Client: The target is a PIN domain-containing protein from Collinsella.

Target sequence: MYRLLLDTNVLLDFMVPERPESNAAVEVIRRCANGTDTGCVCAGSLKDAYYVACKYLGEQAARDFVRAFLDALNVIALDEATCRIAASSDEPDFEDAIIRATAENMRANLILTRDERAYERSAVRAITPQRFVDLFC

Starting binder: MSSPFDFAGLTDDELRRRVEDVLGSDPSDPGNILRAAAIALAIGDAARRDRFLELLLEQIAPEQQRELREFVDATLARRARRR

Predicted starting complex, target first:
């Protein structure tokens, strides 16, 4: 059992079958939904995934997937303390700094992302969903 | 009057259409089946959830129905342990 922080693209990969990493995202969400792993997502990532999904799928389907994610995943609020940590971080990109701070605060085992290099400075290791599936499924 | 954004006010025909939309162009694809199942499992009303799942089972091949039932059972068991 792993404590996983999923970035926005993992959610989108789940919702949109045509995306190249969709199959790996499906397996990750399956494991989170049935309790094999503990899946977490920042509230901001959920919001961003919803907004993008509306353009691909329409608002009703995007809303249905948000409900599914709320059921399958733990949604982590963004608070002032996390923003202050991110603002003082050495991460060049502020959104990445927020993800890093969140992962460290929740003591995630892994960040699941398409862009492992974005989190090279993080204490929490980042890997792709496909690599997670290859190593642990 | 129910919101169009929830399942409480949907007729069986409207639920069937939602299931078909999520299964997409390939109802045999395990990913599409899981997407549909995940949406169903998030329905708060047990009767509507069970009806959506019933409609989903009718639209997938018999060999995939067992796998779906196992996933649903495991997910509901996880919820029972959390609650």
């Amino acid at each position: 059992m792993y404590r996983l922080l999923l970035d926005t693209n993992v959610l989108l990969d789940f919702m949109v079958p045509e995306r190249p990493e969709s199959n790996a995202a499906v397996e990750v969400i399956r494991r989170c939904a049935n309790g094999t792993d503990t899946g977490c997502v920042c509230a901001g990532s959920l919001k961003d995934a919803y907004y993008v999904a509306c353009k691909y799928l329409g608002e009703q389907a995007a809303r249905d997937f948000v409900r599914a994610f709320l059921d399958a995943l733990n949604v982590i609020a963004l608070d002032e303390a996390t923003c202050r940590i991110a603002a003082s971080s050495d991460e060049p990109d502020f959104e990445d700094a927020i993800i890093r701070a969140t992962a460290e605060n929740m003591r995630a085992n892994l960040i699941l992302t398409r862009d492992e290099r974005a989190y090279e400075r993080s204490a929490v290791r980042a890997i792709t969903p496909q690599r997670f599936v290859d190593l642990f499924c | 009057m129910s919101s169009p954004f929830d399942f409480a006010g949907l007729t069986d025909d409207e639920l069937r259409r939602r299931v078909e939309d999520v299964l997409g162009s390939d109802p045999s694809d395990p990913g599409n089946i899981l997407r549909a199942a995940a949406i169903a499992l998030a329905i708060g009303d047990a009767a509507r959830r069970d009806r959506f799942l019933e409609l989903l089972l009718e639209q997938i091949a018999p060999e995939q129905q067992r796998e779906l039932r196992e996933f649903v059972d495991a997910t509901l068991a996880r919820r029972a342990r959390r609650r």

Consultant: Nothing here is measured; every structure and every effect on binding is a model's prediction.

Client: In the first round, what is the predicted effect of the binder replacements F5W and A74F on binding?

Consultant: Strongly negative. Binder F5, in a loop, rests against target E59 and hydrogen-bonds through its backbone to target R67, while binder A74 only grazes target N34. The variant has no reliable pose. Both side chains grow, so crowding is plausible.

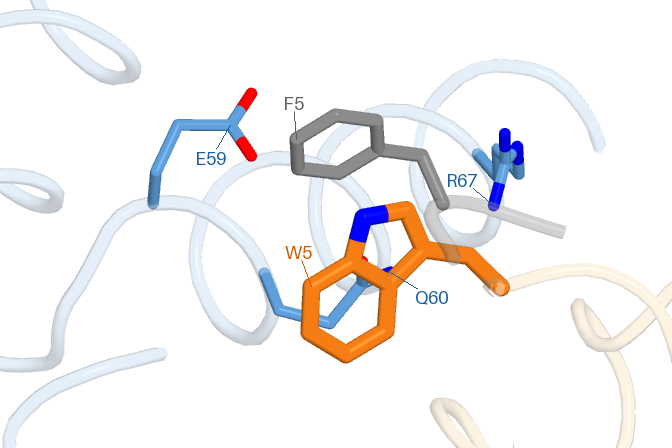
F5W near target E59, Q60 and R67, with the old side chain gray, the new one orange and target residues blue. Throughout, dashed lines are the polar contacts of just the one model drawn; some don't hold up in repeat predictions, and the text doesn't count them.

Client: After R35K and R78Y, how well is the binder expected to bind?

Consultant: Far less well, with no dependable placement. Binder R35, on helix 2, hydrogen-bonds to target S22 and the F14 backbone, and lies against target F14, P17 and F65. Binder R78, on helix 4, bonds to the target's A33 backbone. Lysine keeps the charge but lacks arginine's flat, branched tip, which may matter, though either replacement could be responsible.

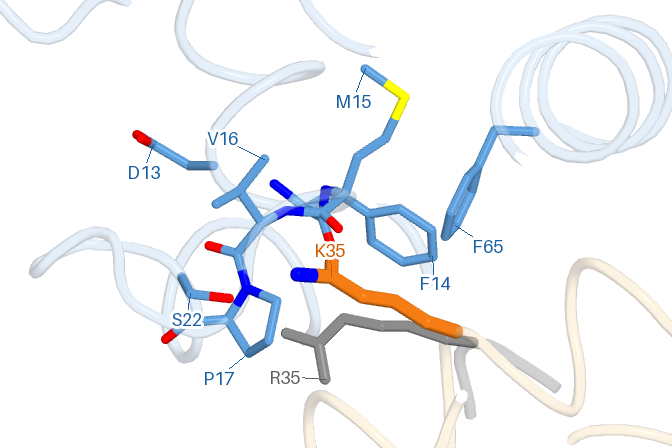
R35K among target F14, P17, S22 and F65.

Client: Would R18A with L34A be preferred over the parent, the best design so far?

Consultant: No, the parent is predicted to bind far better. Binder R18, on helix 1, hydrogen-bonds to target Q60 and forms a salt bridge with target D64. Binder L34, on helix 2, leans on target V26 and R30. Alanines are probably too short for these contacts, and no trustworthy pose emerges.

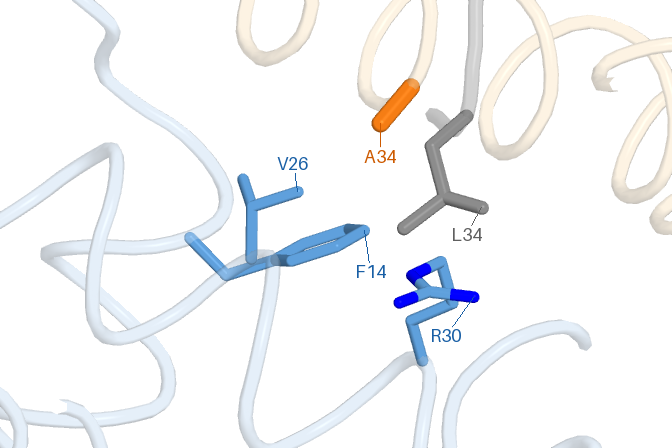
L34A beside target F14, V26 and R30.

Client: What do F7L and R78K do to predicted affinity?

Consultant: They lower it sharply. In the binder's loop, F7 skims target D64 and R67, whereas leucine sits against D64. Binder K78 still touches target N34 and G35, but its backbone partner is target C32 instead of A33. These modest shifts don't explain so large a drop.

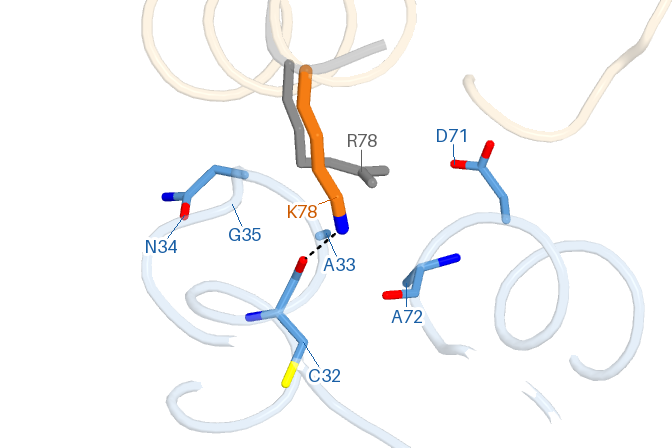
R78K near target C32, A33, N34 and G35.

Client: Is I39N with T75N better, worse or the same for binding?

Consultant: Much worse in the prediction, with an uncertain pose. Binder I39, on helix 2, nestles against target D64 and F65; binder T75, on helix 4, brushes target A33 and N34. A polar asparagine may suit that phenylalanine poorly, but its effect isn't isolated.

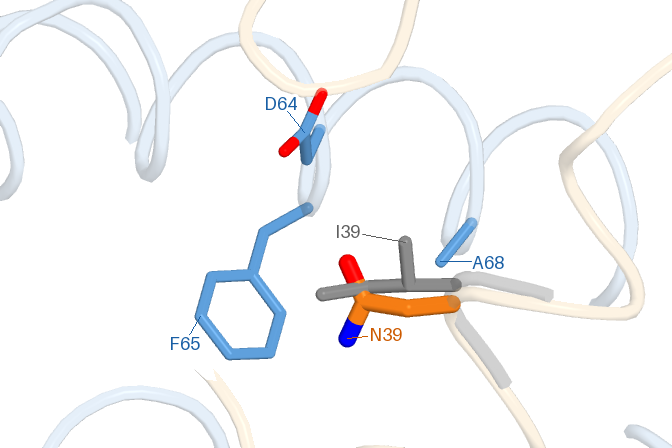
I39N, overlaid on the parent's pose, with target D64, F65 and A68.

Client: Are D6E and R18Y favourable for binding?

Consultant: No, they are predicted to be very unfavourable, leaving no clear pose. Binder D6 has no lasting target contact. Tyrosine cannot reproduce binder R18's salt bridge to target D64, though I can't pin the drop on that.

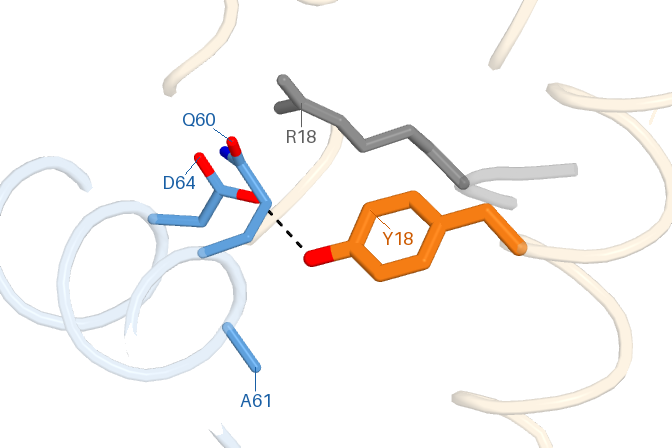
R18Y beside target Q60, A61 and D64.

Client: What is the computed effect of F5D with T75N?

Consultant: Heavily negative. Aspartate removes the ring of binder F5 and would put an acid near target E59. The binder's light touch on target A33 and N34 through T75 also changes. With no credible pose, repulsion is only a guess.

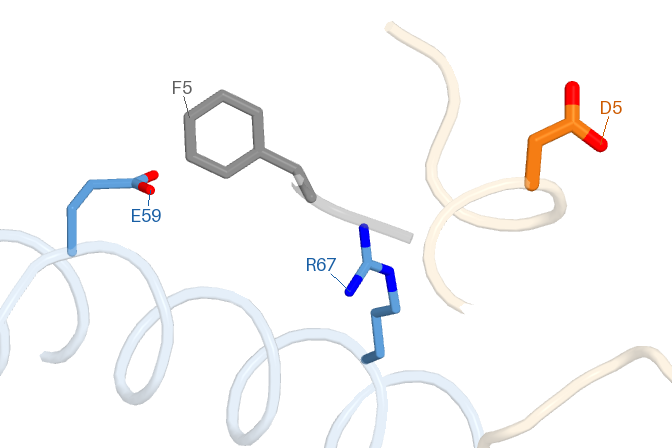
F5D, overlaid on the parent's pose, near target E59 and R67.

Client: How well should it bind after I39F and A42T?

Consultant: Probably far less well, and the model cannot place it reliably. On binder helix 2, I39 meets target D64 and F65, and A42 meets target R67. Both replacements add bulk where the surfaces already touch, perhaps wedging them apart.

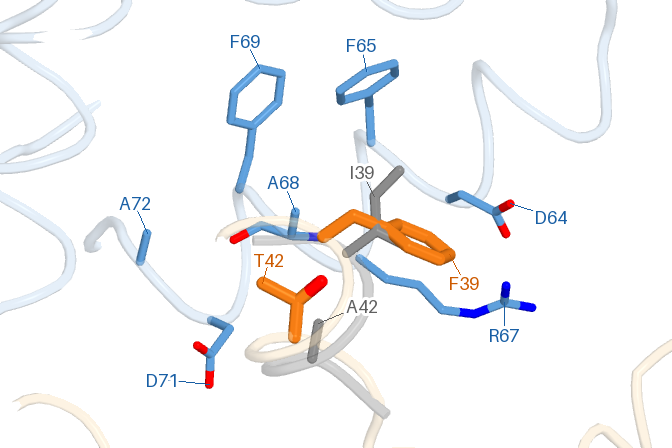
I39F and A42T, overlaid on the parent's pose, facing target D64, F65, R67 and A68.

Client: Would D6N with A38K be preferred over the parent?

Consultant: No, the parent is expected to bind much better, and the variant finds no settled pose. Binder D6 makes no regular contact, while binder A38, on helix 2, just reaches target F14 and A68. Lysine may be burying a charge against that nonpolar patch.

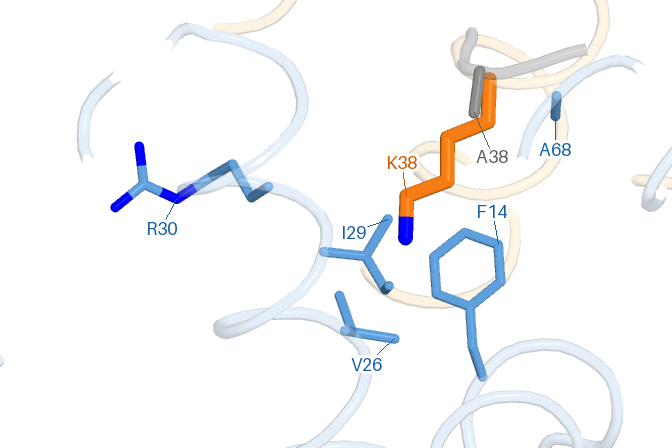
A38K, overlaid on the parent's pose, near target F14, I29 and A68.

Client: What do S3D and F7Y do to affinity?

Consultant: They raise it in the prediction, so this becomes the parent. Binder F7 only skimmed the target, but tyrosine adds a hydroxyl and hydrogen-bonds to target D64. Binder S3 had no stable contact, while aspartate grazes the oppositely charged target R67. Either could help. Elsewhere, binder R82 gains a hydrogen bond to target N74, and binder R18 loses its salt bridge, which therefore seems dispensable here.

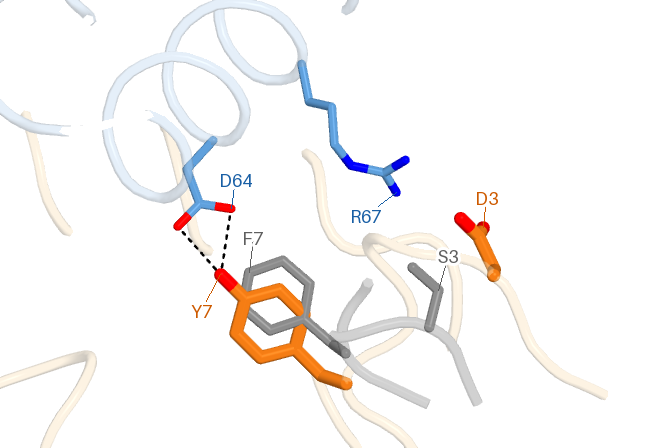
S3D and F7Y with target D64 and R67.

Client: Is R35E with L41M better, worse or the same?

Consultant: Far worse, as modelled, with no convincing pose. Glutamate cannot donate the hydrogen bonds that binder R35 gives to target S22 and the F14 backbone. Binder L41, also on helix 2, hardly meets target D71, so I suspect the lost arginine more.

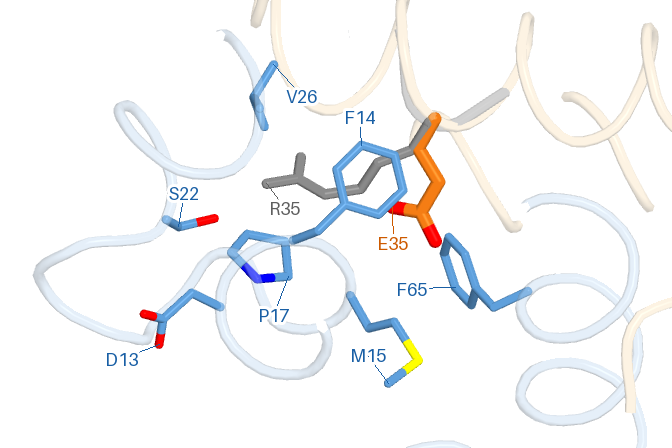
R35E, overlaid on the parent's pose, among target F14, P17, S22 and F65.

Client: Are R35D and A42E favourable?

Consultant: No, the prediction is strongly unfavourable, with no reliable placement. Aspartate lacks binder R35's reach and donors, and glutamate may crowd the spot where binder A42 meets target R67. Lysine, glutamate and aspartate at binder position 35 all accompany large drops, suggesting a need for arginine itself, although none appears alone.

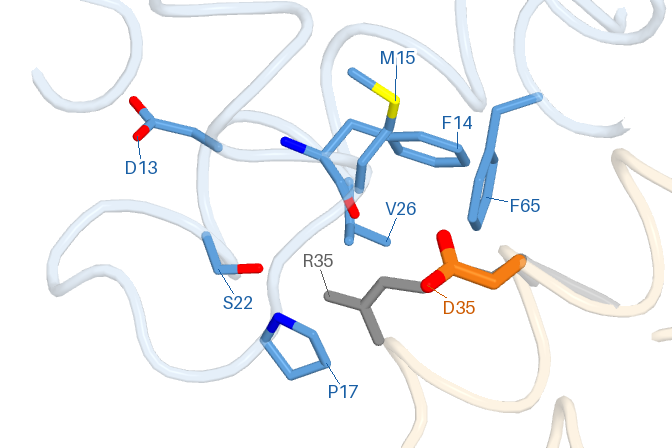
R35D, overlaid on the parent's pose, near target F14, P17, S22 and F65.

Client: What is the expected effect of Y7F and L34K?

Consultant: Sharply negative, and the pose becomes uncertain. Binder Y7 gives up the hydroxyl that can bond to target D64, and lysine brings a positive charge to where binder L34 meets target V26 and R30. The starting binder has a pose with F7, which casts more suspicion on the lysine.

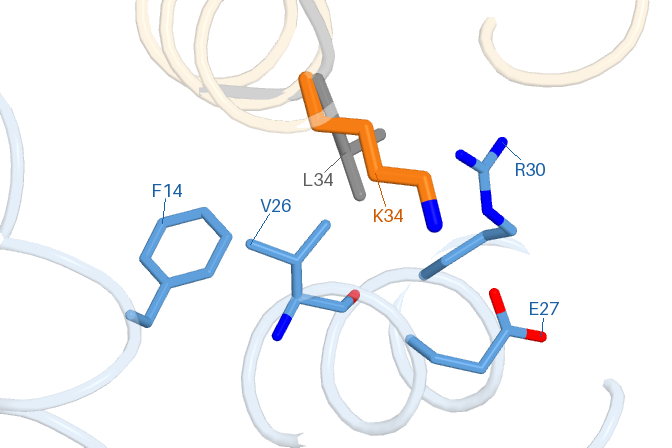
L34K, overlaid on the parent's pose, beside target F14, V26 and R30.

Client: How well should it bind after F5M and A38K?

Consultant: Probably much less well, without a dependable pose. In this parent, binder F5 lies against target R63 and R67, where a flat ring may fit better than flexible methionine. Lysine at binder position 38 would again face the nonpolar target F14 and A68.

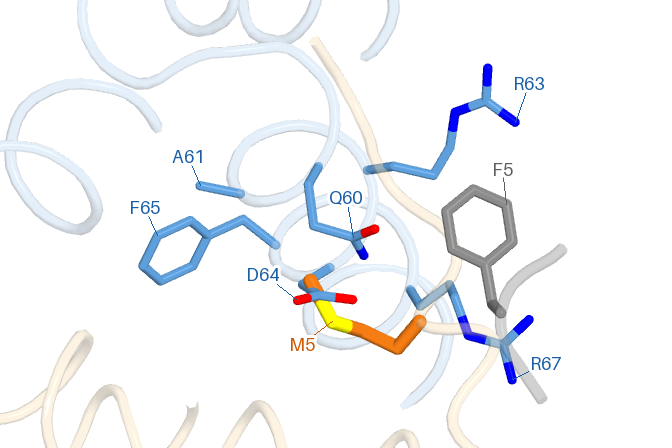
F5M, overlaid on the parent's pose, near target R63, D64 and R67.

Client: Would A38L with T75Q be preferred over the parent?

Consultant: Yes, it is predicted to bind better, and it becomes the parent. Where binder A38 scarcely reached the target, leucine settles against target F14 and A72, plausibly filling a hydrophobic gap. Where binder T75 only brushed it, the longer glutamine hydrogen-bonds to the target's A33 backbone. Their contributions can't be separated.

Neighbours adjust too: binder L34 trades target V26 for F14, and binder A42 gains target D71. Binder F71 loses contact with target R30, and binder R78 with target G35.

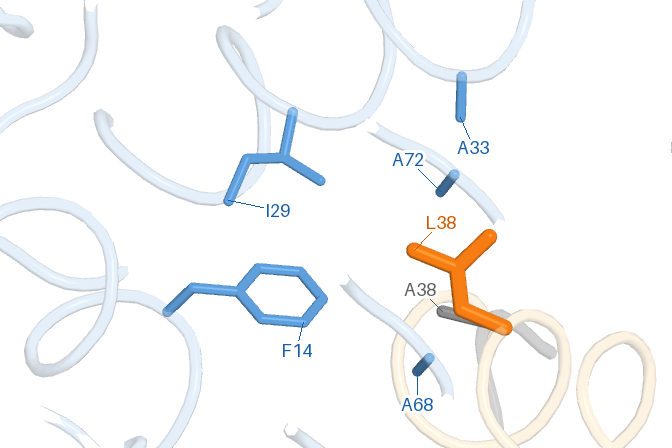
A38L among target F14, I29, A33, A68 and A72.

Client: What do D26K and A47D do to affinity?

Consultant: Nothing meaningful; predicted affinity holds steady and the parent stays. Binder positions 26, in a loop, and 47, on helix 3, have no persistent target contact before or after, which probably explains their tolerance of altered charge.

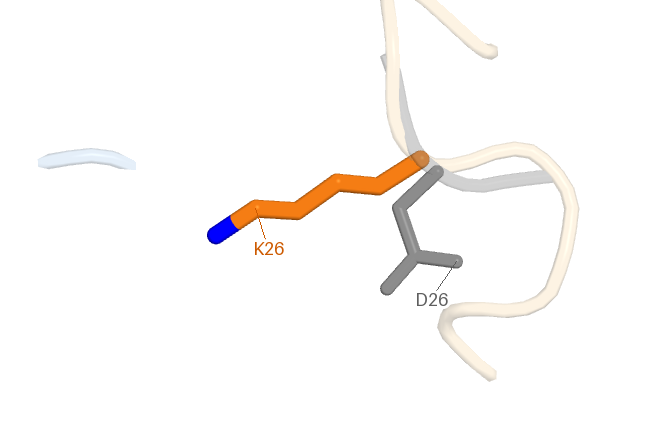
D26K, with no target residue close enough to be drawn.

Client: Is L41A with R79K better, worse or the same?

Consultant: Much worse by prediction, and the binder sits differently. In the parent, binder L41 grazes target D71, and binder R79, on helix 4, forms a salt bridge with it. In the variant, binder A41 meets target F14 and binder K79 pairs with target D96. Those new contacts probably reflect the changed pose.

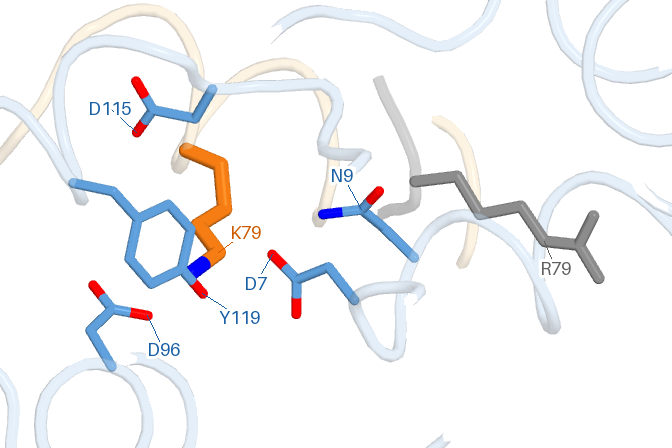
R79K, with the parent overlaid on the variant's pose, near target D7, N9, D96 and D115.

Client: Are G31Y and R79K favourable?

Consultant: No, they are computed to be very unfavourable. Binder K79 keeps the salt bridge to target D71 this time. Binder G31, on helix 2, hardly touches target V26 and R30, whereas tyrosine presses on target N23, V26 and E27 and hydrogen-bonds to E27.

Binder L34 and R35 gain contact with target V26, but binder Y7, L34 and L38 lose their packing against target D64, F14 and A72, respectively. The ring may nudge the helix off its better contacts, though R79K is common to both poor results.

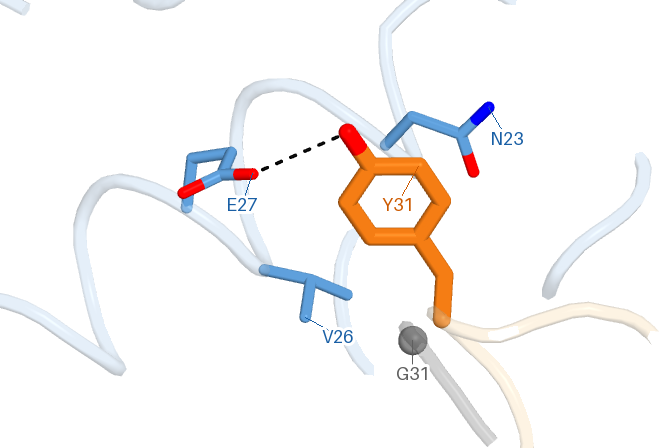
G31Y against target N23, V26 and E27.

Client: What is the predicted effect of Y7H and L38M?

Consultant: Neutral, so the parent stays. Histidine loses binder Y7's hydrogen bond and packing with target D64. Binder L38 touches target F14 and A72, while methionine spreads across target F14, I29, A33 and A68. Either that offsets the loss, or the tyrosine matters little here.

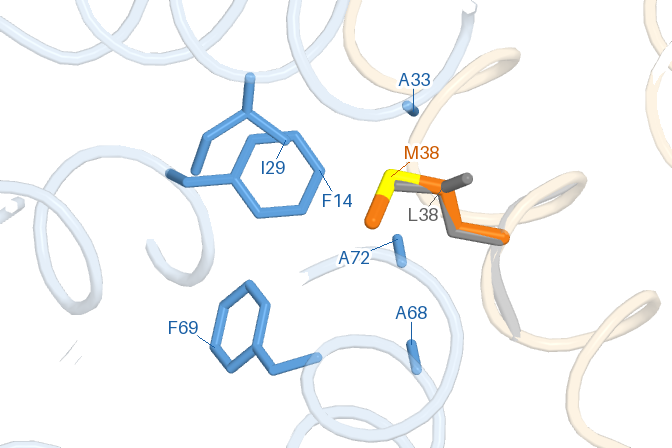
L38M among target F14, I29, A33, A68 and A72.

Client: Which design is best overall?

Consultant: The one carrying S3D, F7Y, A38L and T75Q. It is predicted to bind far better than the start, with a confidently modelled interface.

Final binder: MSDPFDYAGLTDDELRRRVEDVLGSDPSDPGNILRAALIALAIGDAARRDRFLELLLEQIAPEQQRELREFVDAQLARRARRR

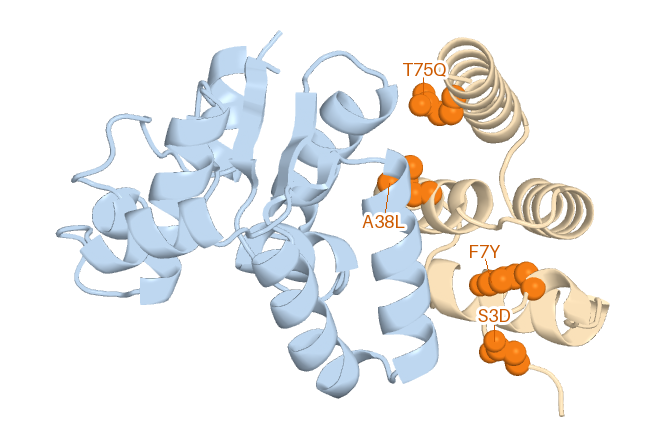
The whole final complex, with the target pale blue, the binder pale orange and side chains that differ from the start as orange spheres.

Client: What does this target want from a binder?

Consultant: The predictions favor a snug helix 2 over the target's F14 and F65. Keep arginine at binder position 35 to bond with target S22 and the F14 backbone. Surround it with hydrophobic binder residues: leucine at 34, leucine or perhaps methionine at 38, isoleucine at 39 and a small alanine at 42.

On binder helix 4, they favor F71 against target A33 and N34, glutamine at 75 reaching the target's A33 backbone, and arginine at 79 pairing with target D71. On the other flank, binder F5 lies against target R63 and R67, and binder R18 against target Q60. Binder Y7 bonds to target D64, though it may be replaceable.

The predictions argue against replacing binder R35, or putting lysine at binder positions 34, 38 or 79, asparagine at 75, or an aromatic ring at 31 or 39. Because every round pairs replacements, these preferences are inferences about individual positions.